# Binder design against a Zixibacteria histidine kinase

The target was a histidine kinase from unclassified candidate division Zixibacteria.

Target sequence, possibly a single domain: MKVSDILATKGRKVVSIETANTLKEAMDSIVTNKIGALLILKEKELVGIISERDLIRELHKTGESALGKKVGEVMTTNIVVGLPDDDIEEVEALMTKNRFRHLPIFDKGKVAGIVSIGDIVKLLAADRKTENRYLKDYITGKYPG

Starting binder: QLTLEEIEKAGPEEMRRYVEVIVEEMKERGQDPLARHLLAMAEEGDEEIARWALRQAYRYLNQQ

In silico complex, binder last:
Amino acid sequence: MKVSDILATKGRKVVSIETANTLKEAMDSIVTNKIGALLILKEKELVGIISERDLIRELHKTGESALGKKVGEVMTTNIVVGLPDDDIEEVEALMTKNRFRHLPIFDKGKVAGIVSIGDIVKLLAADRKTENRYLKDYITGKYPG
Amino acid sequence: QLTLEEIEKAGPEEMRRYVEVIVEEMKERGQDPLARHLLAMAEEGDEEIARWALRQAYRYLNQQ
């Protein structure tokens, strides 16, 4: 299965903000859009990513005053990126070993989506359930042939 | 002229140099944003991340 299979199921909507936006605005966007991470742009170019976990760490560190910080001050800039043809099991292994959870996807020179470790696990789990149920029904003789 | 076999055999510094060469070609094809991210991955990442970046760059150029 490919990254493009996840994007076909999840959609290609990219939710983003800019480096000058505050952590409060990032939190509002994450909550409103029901997403785990937000892409950060500067002049329409991807420059960072910020996650719910990053927000939680900042709030723990400095309390409510963290919400006034700029996302550019807190965002992760060491971004691993992927392509639509990437194999999702290889992406999962890469994320797990390197301890990152979100992969921006580039297609035709621009950001075309984002894939999370949760998206991958959900797709793999759903596929295994369907396969196991089909095999179970075949073994128990529910289908002719 | 870089091959997939050379990519899999390359050490971290070779991978970084290879990505730099490929990034220049990608920029000539108007792919500056992706090329910049691949270069950053090769420069700042460990061996696994650098090899990932090199494979992405190779695949991009060979898909035409």

All structures and binding effects described here were inferred by computation, not measured.

## The contact faces of helices 3 and 4

The first design, p.Arg36Asn + p.Met41Gln, had weaker predicted binding than the starting binder, which remained the reference, the design to beat. On binder helix 3, Arg36 had formed a salt bridge with target Glu45, and Met41 had rested against target Val80. Neutral polar replacements plausibly gave up both charge pairing and hydrophobic contact, although the variant could not be placed reliably.

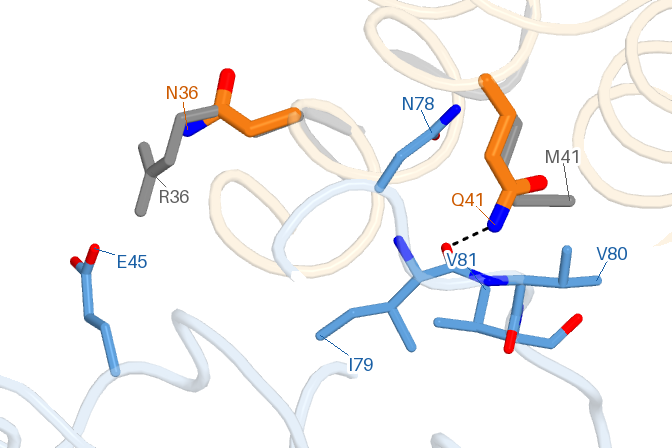
Binder swaps p.Arg36Asn + p.Met41Gln near target Glu45 and Val80, with old side chains gray, new ones orange and target residues blue. The close-ups each come from a single predicted structure, whose polar contacts are dashed; the text counts only contacts that most of the models share.

With p.Glu44Asp + p.Ile49Arg + p.Arg59Glu, the modelled interface deteriorated sharply. Binder Glu44 had only grazed target Asn78, but on helix 4, Ile49 had nestled among target Val80, Leu94 and Asn98, and Arg59 had paired with target Asp86. No dependable complex emerged. A charge in a largely hydrophobic patch and an acid facing another acid were both likely liabilities.

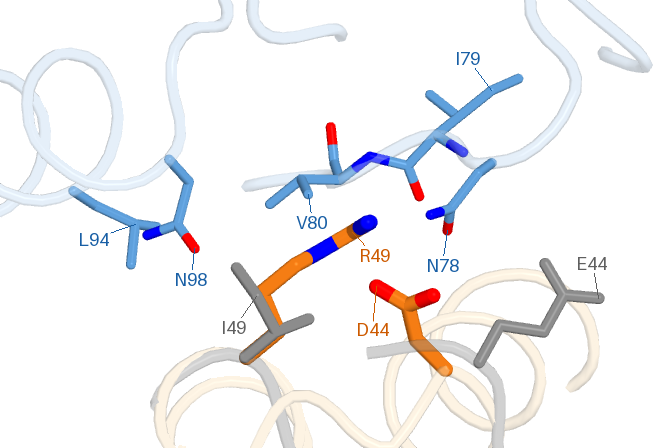
Swaps p.Ile49Arg + p.Glu44Asp, overlaid on the reference pose, near target Asn78, Val80 and Leu94.

The predicted effect of p.Met41Lys + p.Glu48Phe + p.Gln56Tyr was strongly negative. In the reference, binder Met41 had touched target Val80, binder Glu48 had engaged target Leu94, Lys97 and Asn98, and binder Gln56 had met target Leu83 and Asp86. The new charge and bulky rings may have fitted poorly, but the binding geometry was too uncertain to tell.

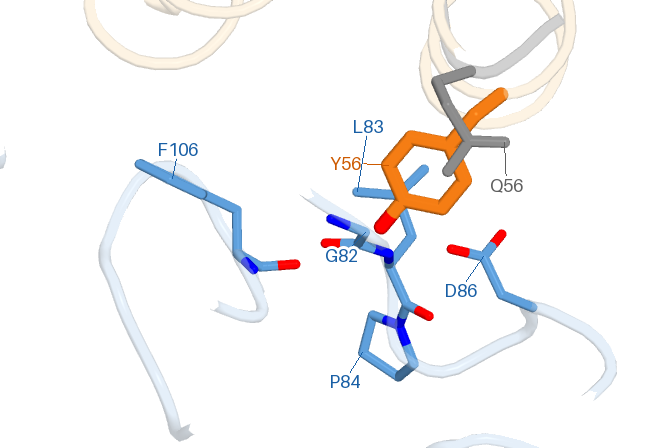
Swap p.Gln56Tyr, superimposed on the reference pose, beside target Leu83 and Asp86.

The design p.Glu44Met + p.Ile49Pro + p.Arg59Leu was expected to be a much weaker binder, and its position on the target was unresolved. Binder position 44 had little contact to lose. Proline, however, could have distorted helix 4 while giving up Ile49's packing, and leucine could not reproduce the salt bridge to target Asp86.

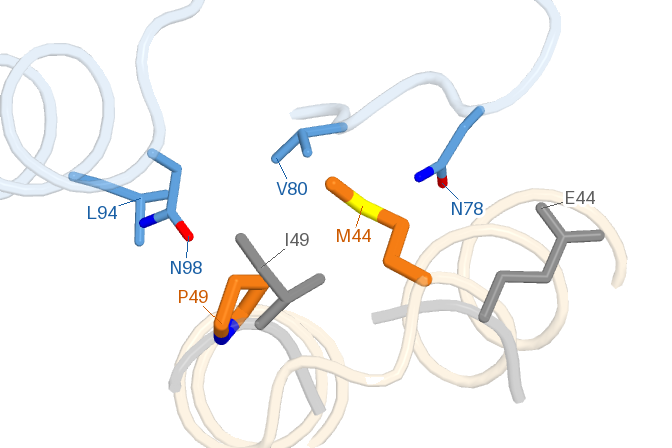
Swaps p.Ile49Pro + p.Glu44Met, overlaid on the reference pose, with target Asn78, Val80 and Leu94.

Predicted binding was weaker for p.Met41Ser + p.Gln63Leu. Binder Ser41 made a hydrogen bond to the backbone of target Ile79 in place of methionine's packing against target Val80, and binder position 63 lost a faint contact with target Asp85. The new polar bond apparently did not repay these losses.

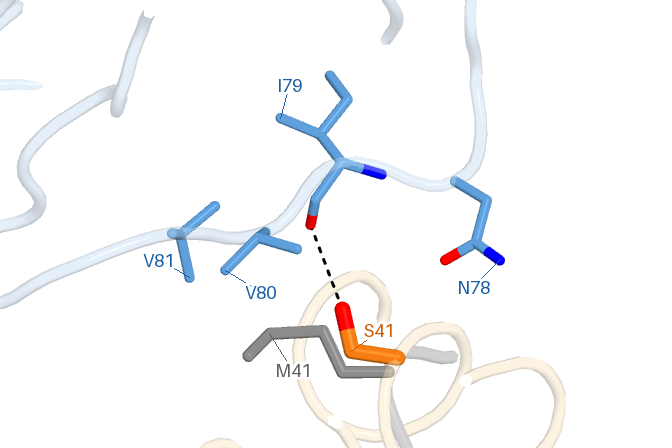
Swap p.Met41Ser beside target Ile79 and Val80.

## Along the target's strands and loops

The modelled interface improved with p.Pro33Glu + p.Glu44Lys, and this design became the reference. Early in binder helix 3, Pro33 had only skimmed target Phe106 and Gly109. Glu33 lay against target Glu45 and Phe106, hydrogen-bonded to the backbone of target Leu46 and formed a salt bridge with target Lys110. Binder position 44 still just brushed target Asn78, so Glu33 was the likelier contributor, though neither swap was tested alone.

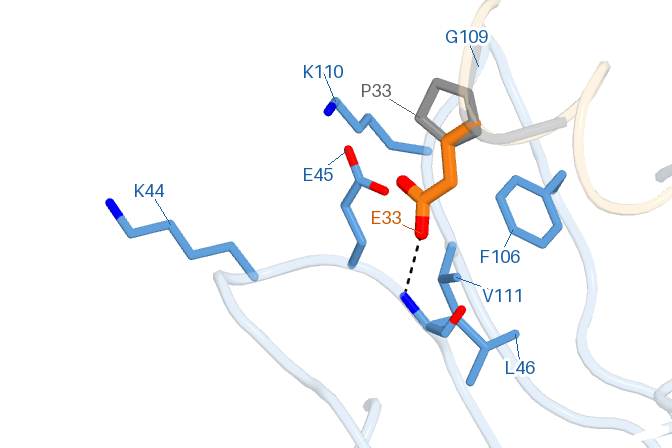
Swap p.Pro33Glu among target Glu45, Leu46, Phe106 and Lys110.

For p.Gln56Asn + p.Tyr60Thr, the predicted effect was positive, and both helix 4 swaps were kept. Binder Asn56 stayed against target Leu83 but lacked glutamine's hydrogen bond to target Asp86, while Thr60 retained little of tyrosine's contact with that leucine. Binder Gln31 also exchanged a backbone hydrogen bond with target Gly109 for simple packing. These mostly diminished contacts did not explain the gain.

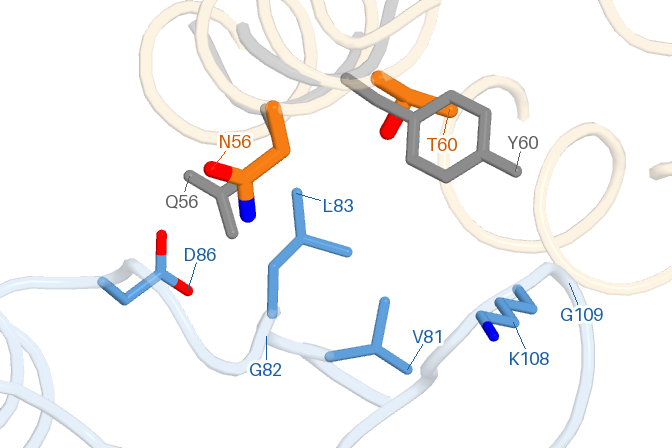
Swaps p.Gln56Asn + p.Tyr60Thr near target Leu83 and Asp86.

The single swap p.Met41Ala gave weaker predicted binding. Alanine no longer reached target Val80 and scarcely met target Ile79, although binder Lys44 settled against target Asn78. This design isolated the value of binder Met41, probably its long nonpolar reach to the target loop, in agreement with the earlier losses involving glutamine, lysine and serine.

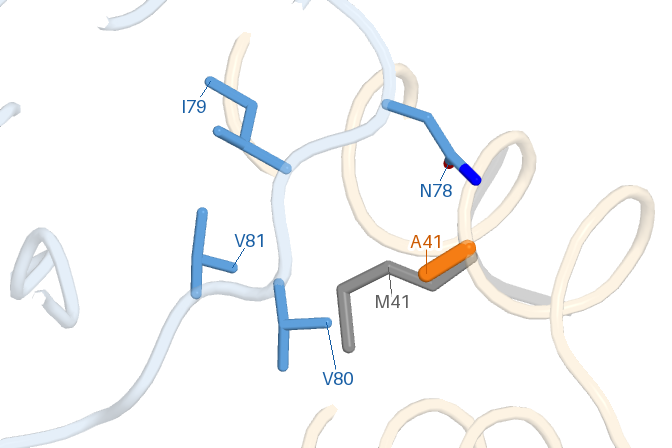
Swap p.Met41Ala facing target Ile79 and Val80.

After p.Gln31Leu + p.Glu33Ile, the modelled interface deteriorated greatly. In the binder loop, Leu31 made only glancing contact with target Lys108 and Gly109, where glutamine had rested on the glycine. Ile33 still lay against target Glu45 and Phe106, but the hydrogen bonds from binder positions 33 and 36 to the target Leu46 backbone disappeared. Packing alone seemed a poor substitute along this strand.

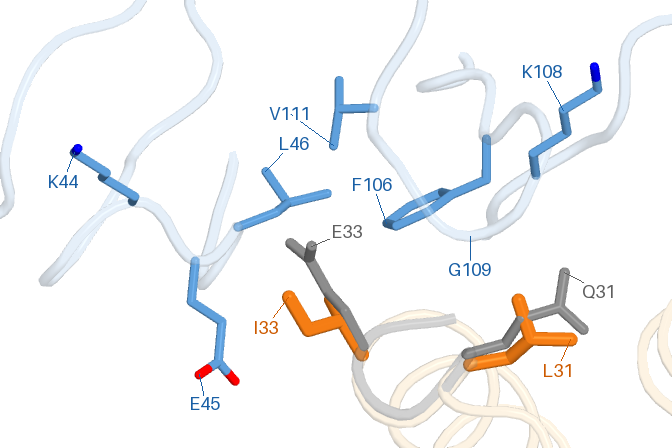
Swaps p.Gln31Leu + p.Glu33Ile near target Leu46, Phe106 and Gly109.

## The hydrophobic patch and its surroundings

With p.Trp52Phe alone, predicted binding was stronger, giving a new reference. On binder helix 4, tryptophan had hydrogen-bonded to the backbone of target Val81 and contacted target Asp86, Val91 and Leu94. Phenylalanine gave up the bond, kept that packing and added target Val80 and Gly82.

The smaller ring may have let helix 3 seat more closely, since binder Leu34, His37 and Met41 gained contacts with target Leu83, Ile79 and Val81, respectively. This apparently outweighed binder Gln31 loosening from target Gly109, and binder Glu48 from target Leu94 and Asn98.

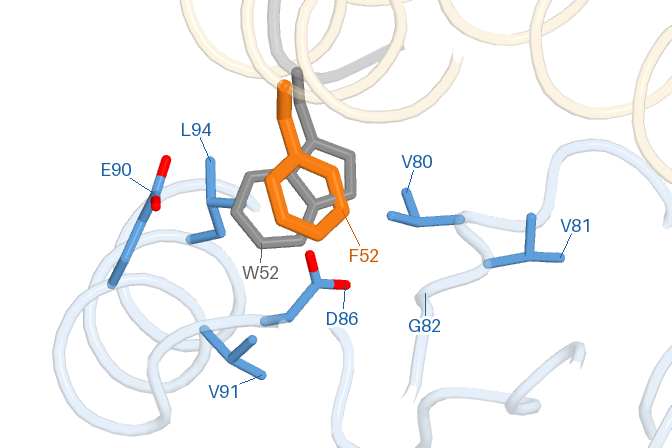
Swap p.Trp52Phe among target Val80, Gly82, Val91 and Leu94.

Combining p.Asp46Ser + p.Phe52Leu had a large negative predicted effect, leaving no trustworthy bound arrangement. Binder Asp46, in the loop before helix 4, had only lightly touched target Lys97 and Asn98, whereas Phe52 had been extensively packed. Leucine may have lacked the ring's broad surface, although loss of the loop aspartate could also have mattered.

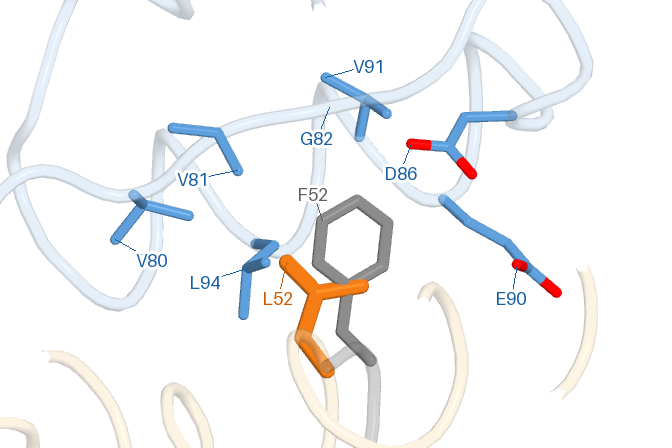
Swap p.Phe52Leu near target Val80, Val91 and Leu94.

Predicted binding was far weaker with p.Glu33Tyr + p.Ile49Tyr + p.Arg59Asn. The replaced binder residues had supplied, respectively, a hydrogen bond to target Leu46, packing around target Val80 and a salt bridge to target Asp86. The tyrosines may have been too bulky and asparagine lacked the charge, but no reliable placement was available to check either idea.

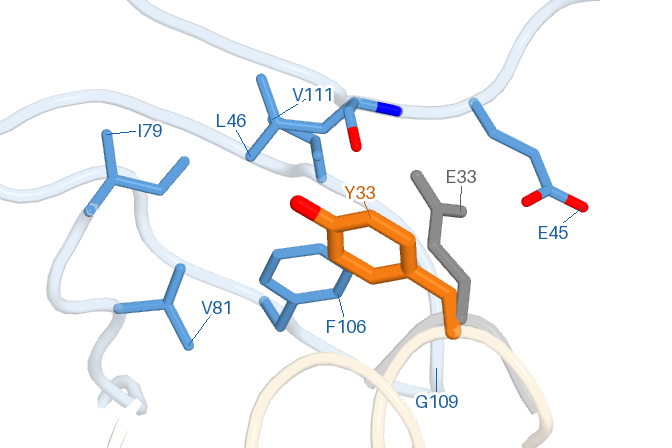
Swap p.Glu33Tyr, laid over the reference pose, beside target Glu45, Leu46 and Phe106.

The design p.Gln31Leu + p.Glu48Ala was expected to be a stronger binder and became the reference. Binder position 31 stayed at the fringe of target Lys108 and Gly109. Ala48 surrendered the salt bridge to target Lys97 and only brushed target Leu94, while binder Asp46 gained a hydrogen bond to target Asn98. Removing a nearby acid may have helped Asp46 settle. Leu31's presence here also suggested that Ile33 had driven their earlier joint loss.

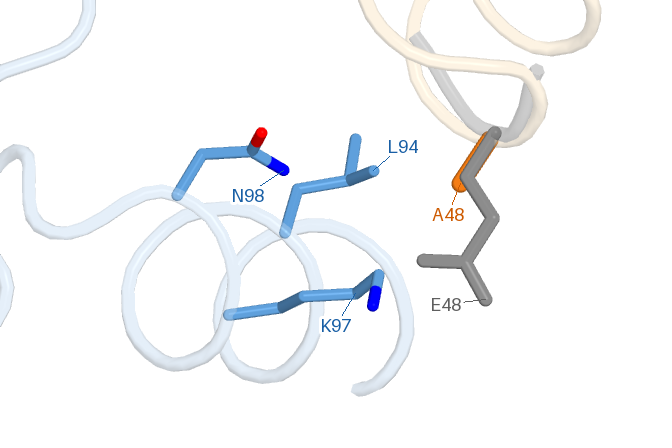
Swap p.Glu48Ala opposite target Leu94, Lys97 and Asn98.

The modelled interface deteriorated with p.Phe52Lys + p.Gln63Ala. Binder Lys52 paired with target Asp86, hydrogen-bonded to the target Val81 backbone and still touched target Val80 and Leu94, but lost the ring's contacts with target Gly82, Glu90 and Val91. Binder His37, Lys44 and Asp46 lost contacts too, and Ala63 no longer grazed target Asp85. Added polar bonds seemed unable to replace aromatic packing.

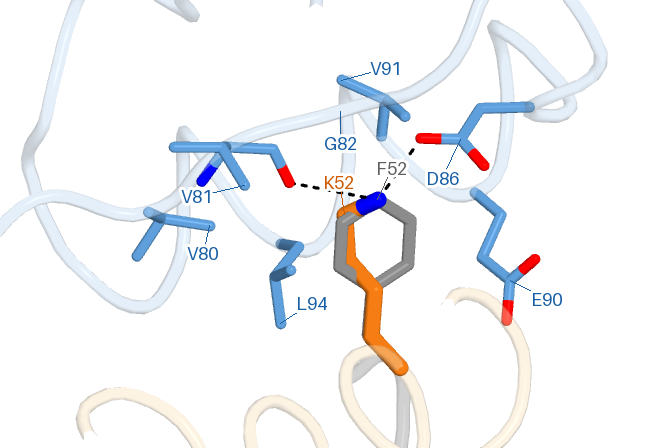
Swap p.Phe52Lys with target Val81, Asp86 and Val91.

For p.Met41Tyr + p.Phe52Tyr + p.Arg55Lys, the predicted effect was strongly negative, with no convincing bound structure. Binder Met41 had covered target Val80 and Val81, Phe52 had occupied the hydrophobic patch, and Arg55 had paired with target Glu90. A rigid ring, a potentially buried hydroxyl and a shorter basic side chain could each have disturbed that fit.

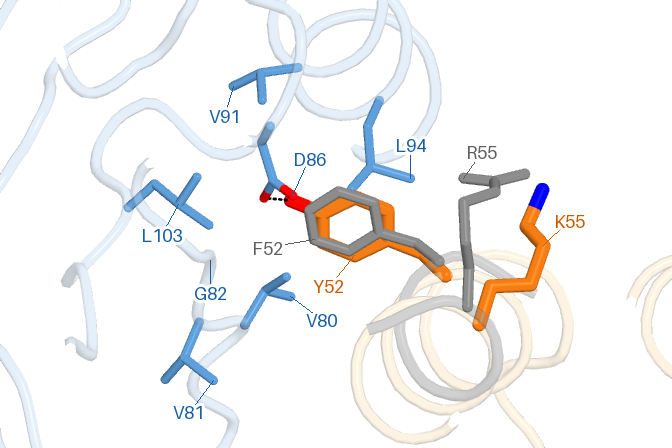
Swaps p.Phe52Tyr + p.Arg55Lys near target Asp86, Val91 and Leu94.

## Helix ends and the binder's outer surface

Predicted binding was essentially unchanged by p.Glu33Asn + p.Gln63Ser, so the reference stood. Binder Asn33 preserved the packing against target Glu45 and Phe106 and the hydrogen bond to the backbone of target Leu46, which it also packed against. Ser63 lost a marginal contact with target Asp85. Hydrogen bonding thus appeared more important than negative charge at binder position 33.

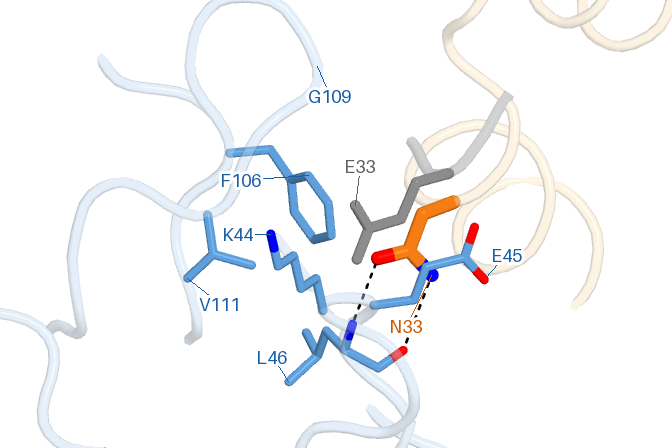
Swap p.Glu33Asn beside target Glu45, Leu46 and Phe106.

A much weaker binder was expected from p.Ile49Trp + p.Arg59Phe. Binder Ile49 had fitted against target Val80 and Asn98, where tryptophan was probably too large, and phenylalanine could not maintain Arg59's salt bridge to target Asp86. The variant's placement was uncertain. Because these binder positions always changed together, their effects could not be separated.

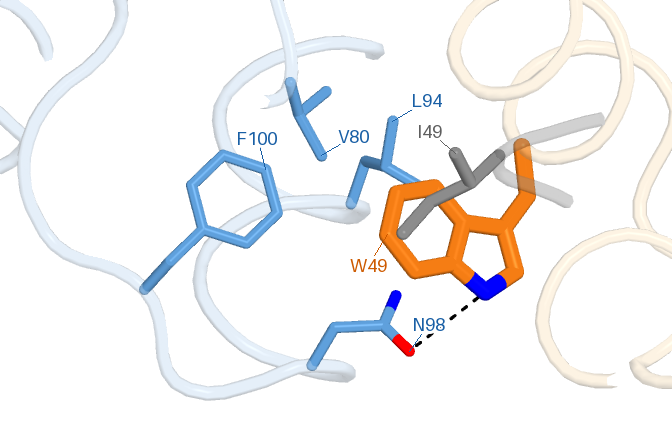
Swap p.Ile49Trp near target Val80, Leu94, Asn98 and Phe100.

With p.Pro12Leu + p.Glu24Arg + p.Asn62Gln, the modelled interface improved, and the swaps were kept. Binder positions 12 and 24 on helix 2 and position 62 on helix 4 had no persistent target contact before or after. Binder Arg59 even lost its salt bridge to target Asp86. The contacts did not explain the result, though an effect on the binder's own fold was possible.

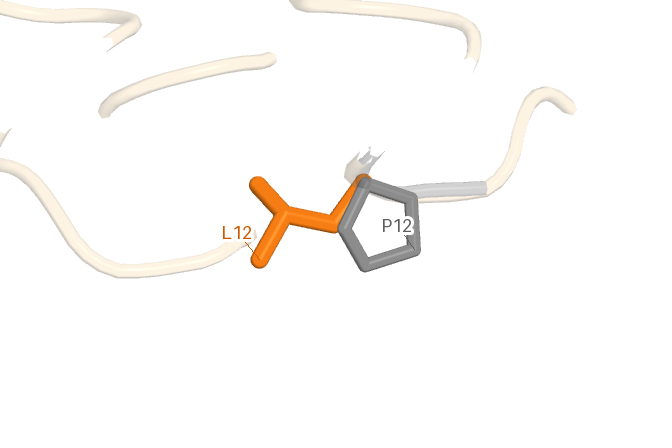
Swap p.Pro12Leu, with no target residue near enough to be drawn.

## What the target's surface asked of a binder

That last design was the best overall, with far stronger predicted binding than the starting binder.

Final sequence: QLTLEEIEKAGLEEMRRYVEVIVREMKERGLDELARHLLAMAEKGDEAIARFALRNAYRTLQQQ

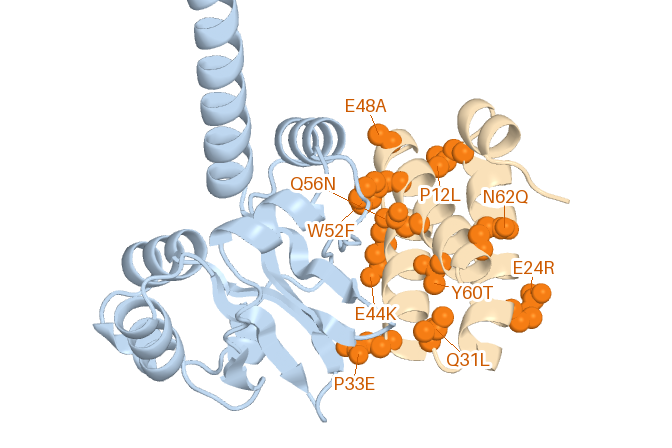
The final complex, with the target pale blue, the binder pale orange and side chains that differ from the start as orange spheres.

The predictions favored a closely fitted hydrophobic center, with binder Met41, Ile49 and Phe52 covering target Val80, Val81, Val91 and Leu94. Single swaps supported long, flexible methionine over alanine at 41 and phenylalanine over tryptophan at 52. The case for a compact, branched side chain at 49 rested on combined swaps.

Along the target strand, the predictions favored a hydrogen-bonding side chain, glutamate or asparagine, at binder position 33. In the final model it joined binder Arg36 and His37 at the backbone of target Leu46, while Arg36 also paired with target Glu45. Binder Leu34 and His37, never varied, lay against target Phe106. At the rim, binder Asp46 met target Lys97 and Asn98, binder Arg55 paired with target Glu90, and binder Asn56 met target Leu83 and Asp86. Salt bridges from binder positions 48 and 59 appeared dispensable.

The predictions disfavored designs with small, polar or aromatic replacements at binder position 41, with charge, proline or large rings at 49, with leucine, lysine or tyrosine at 52, and with isoleucine or tyrosine at 33. Most of these came alongside other swaps, so they were warnings rather than isolated causes.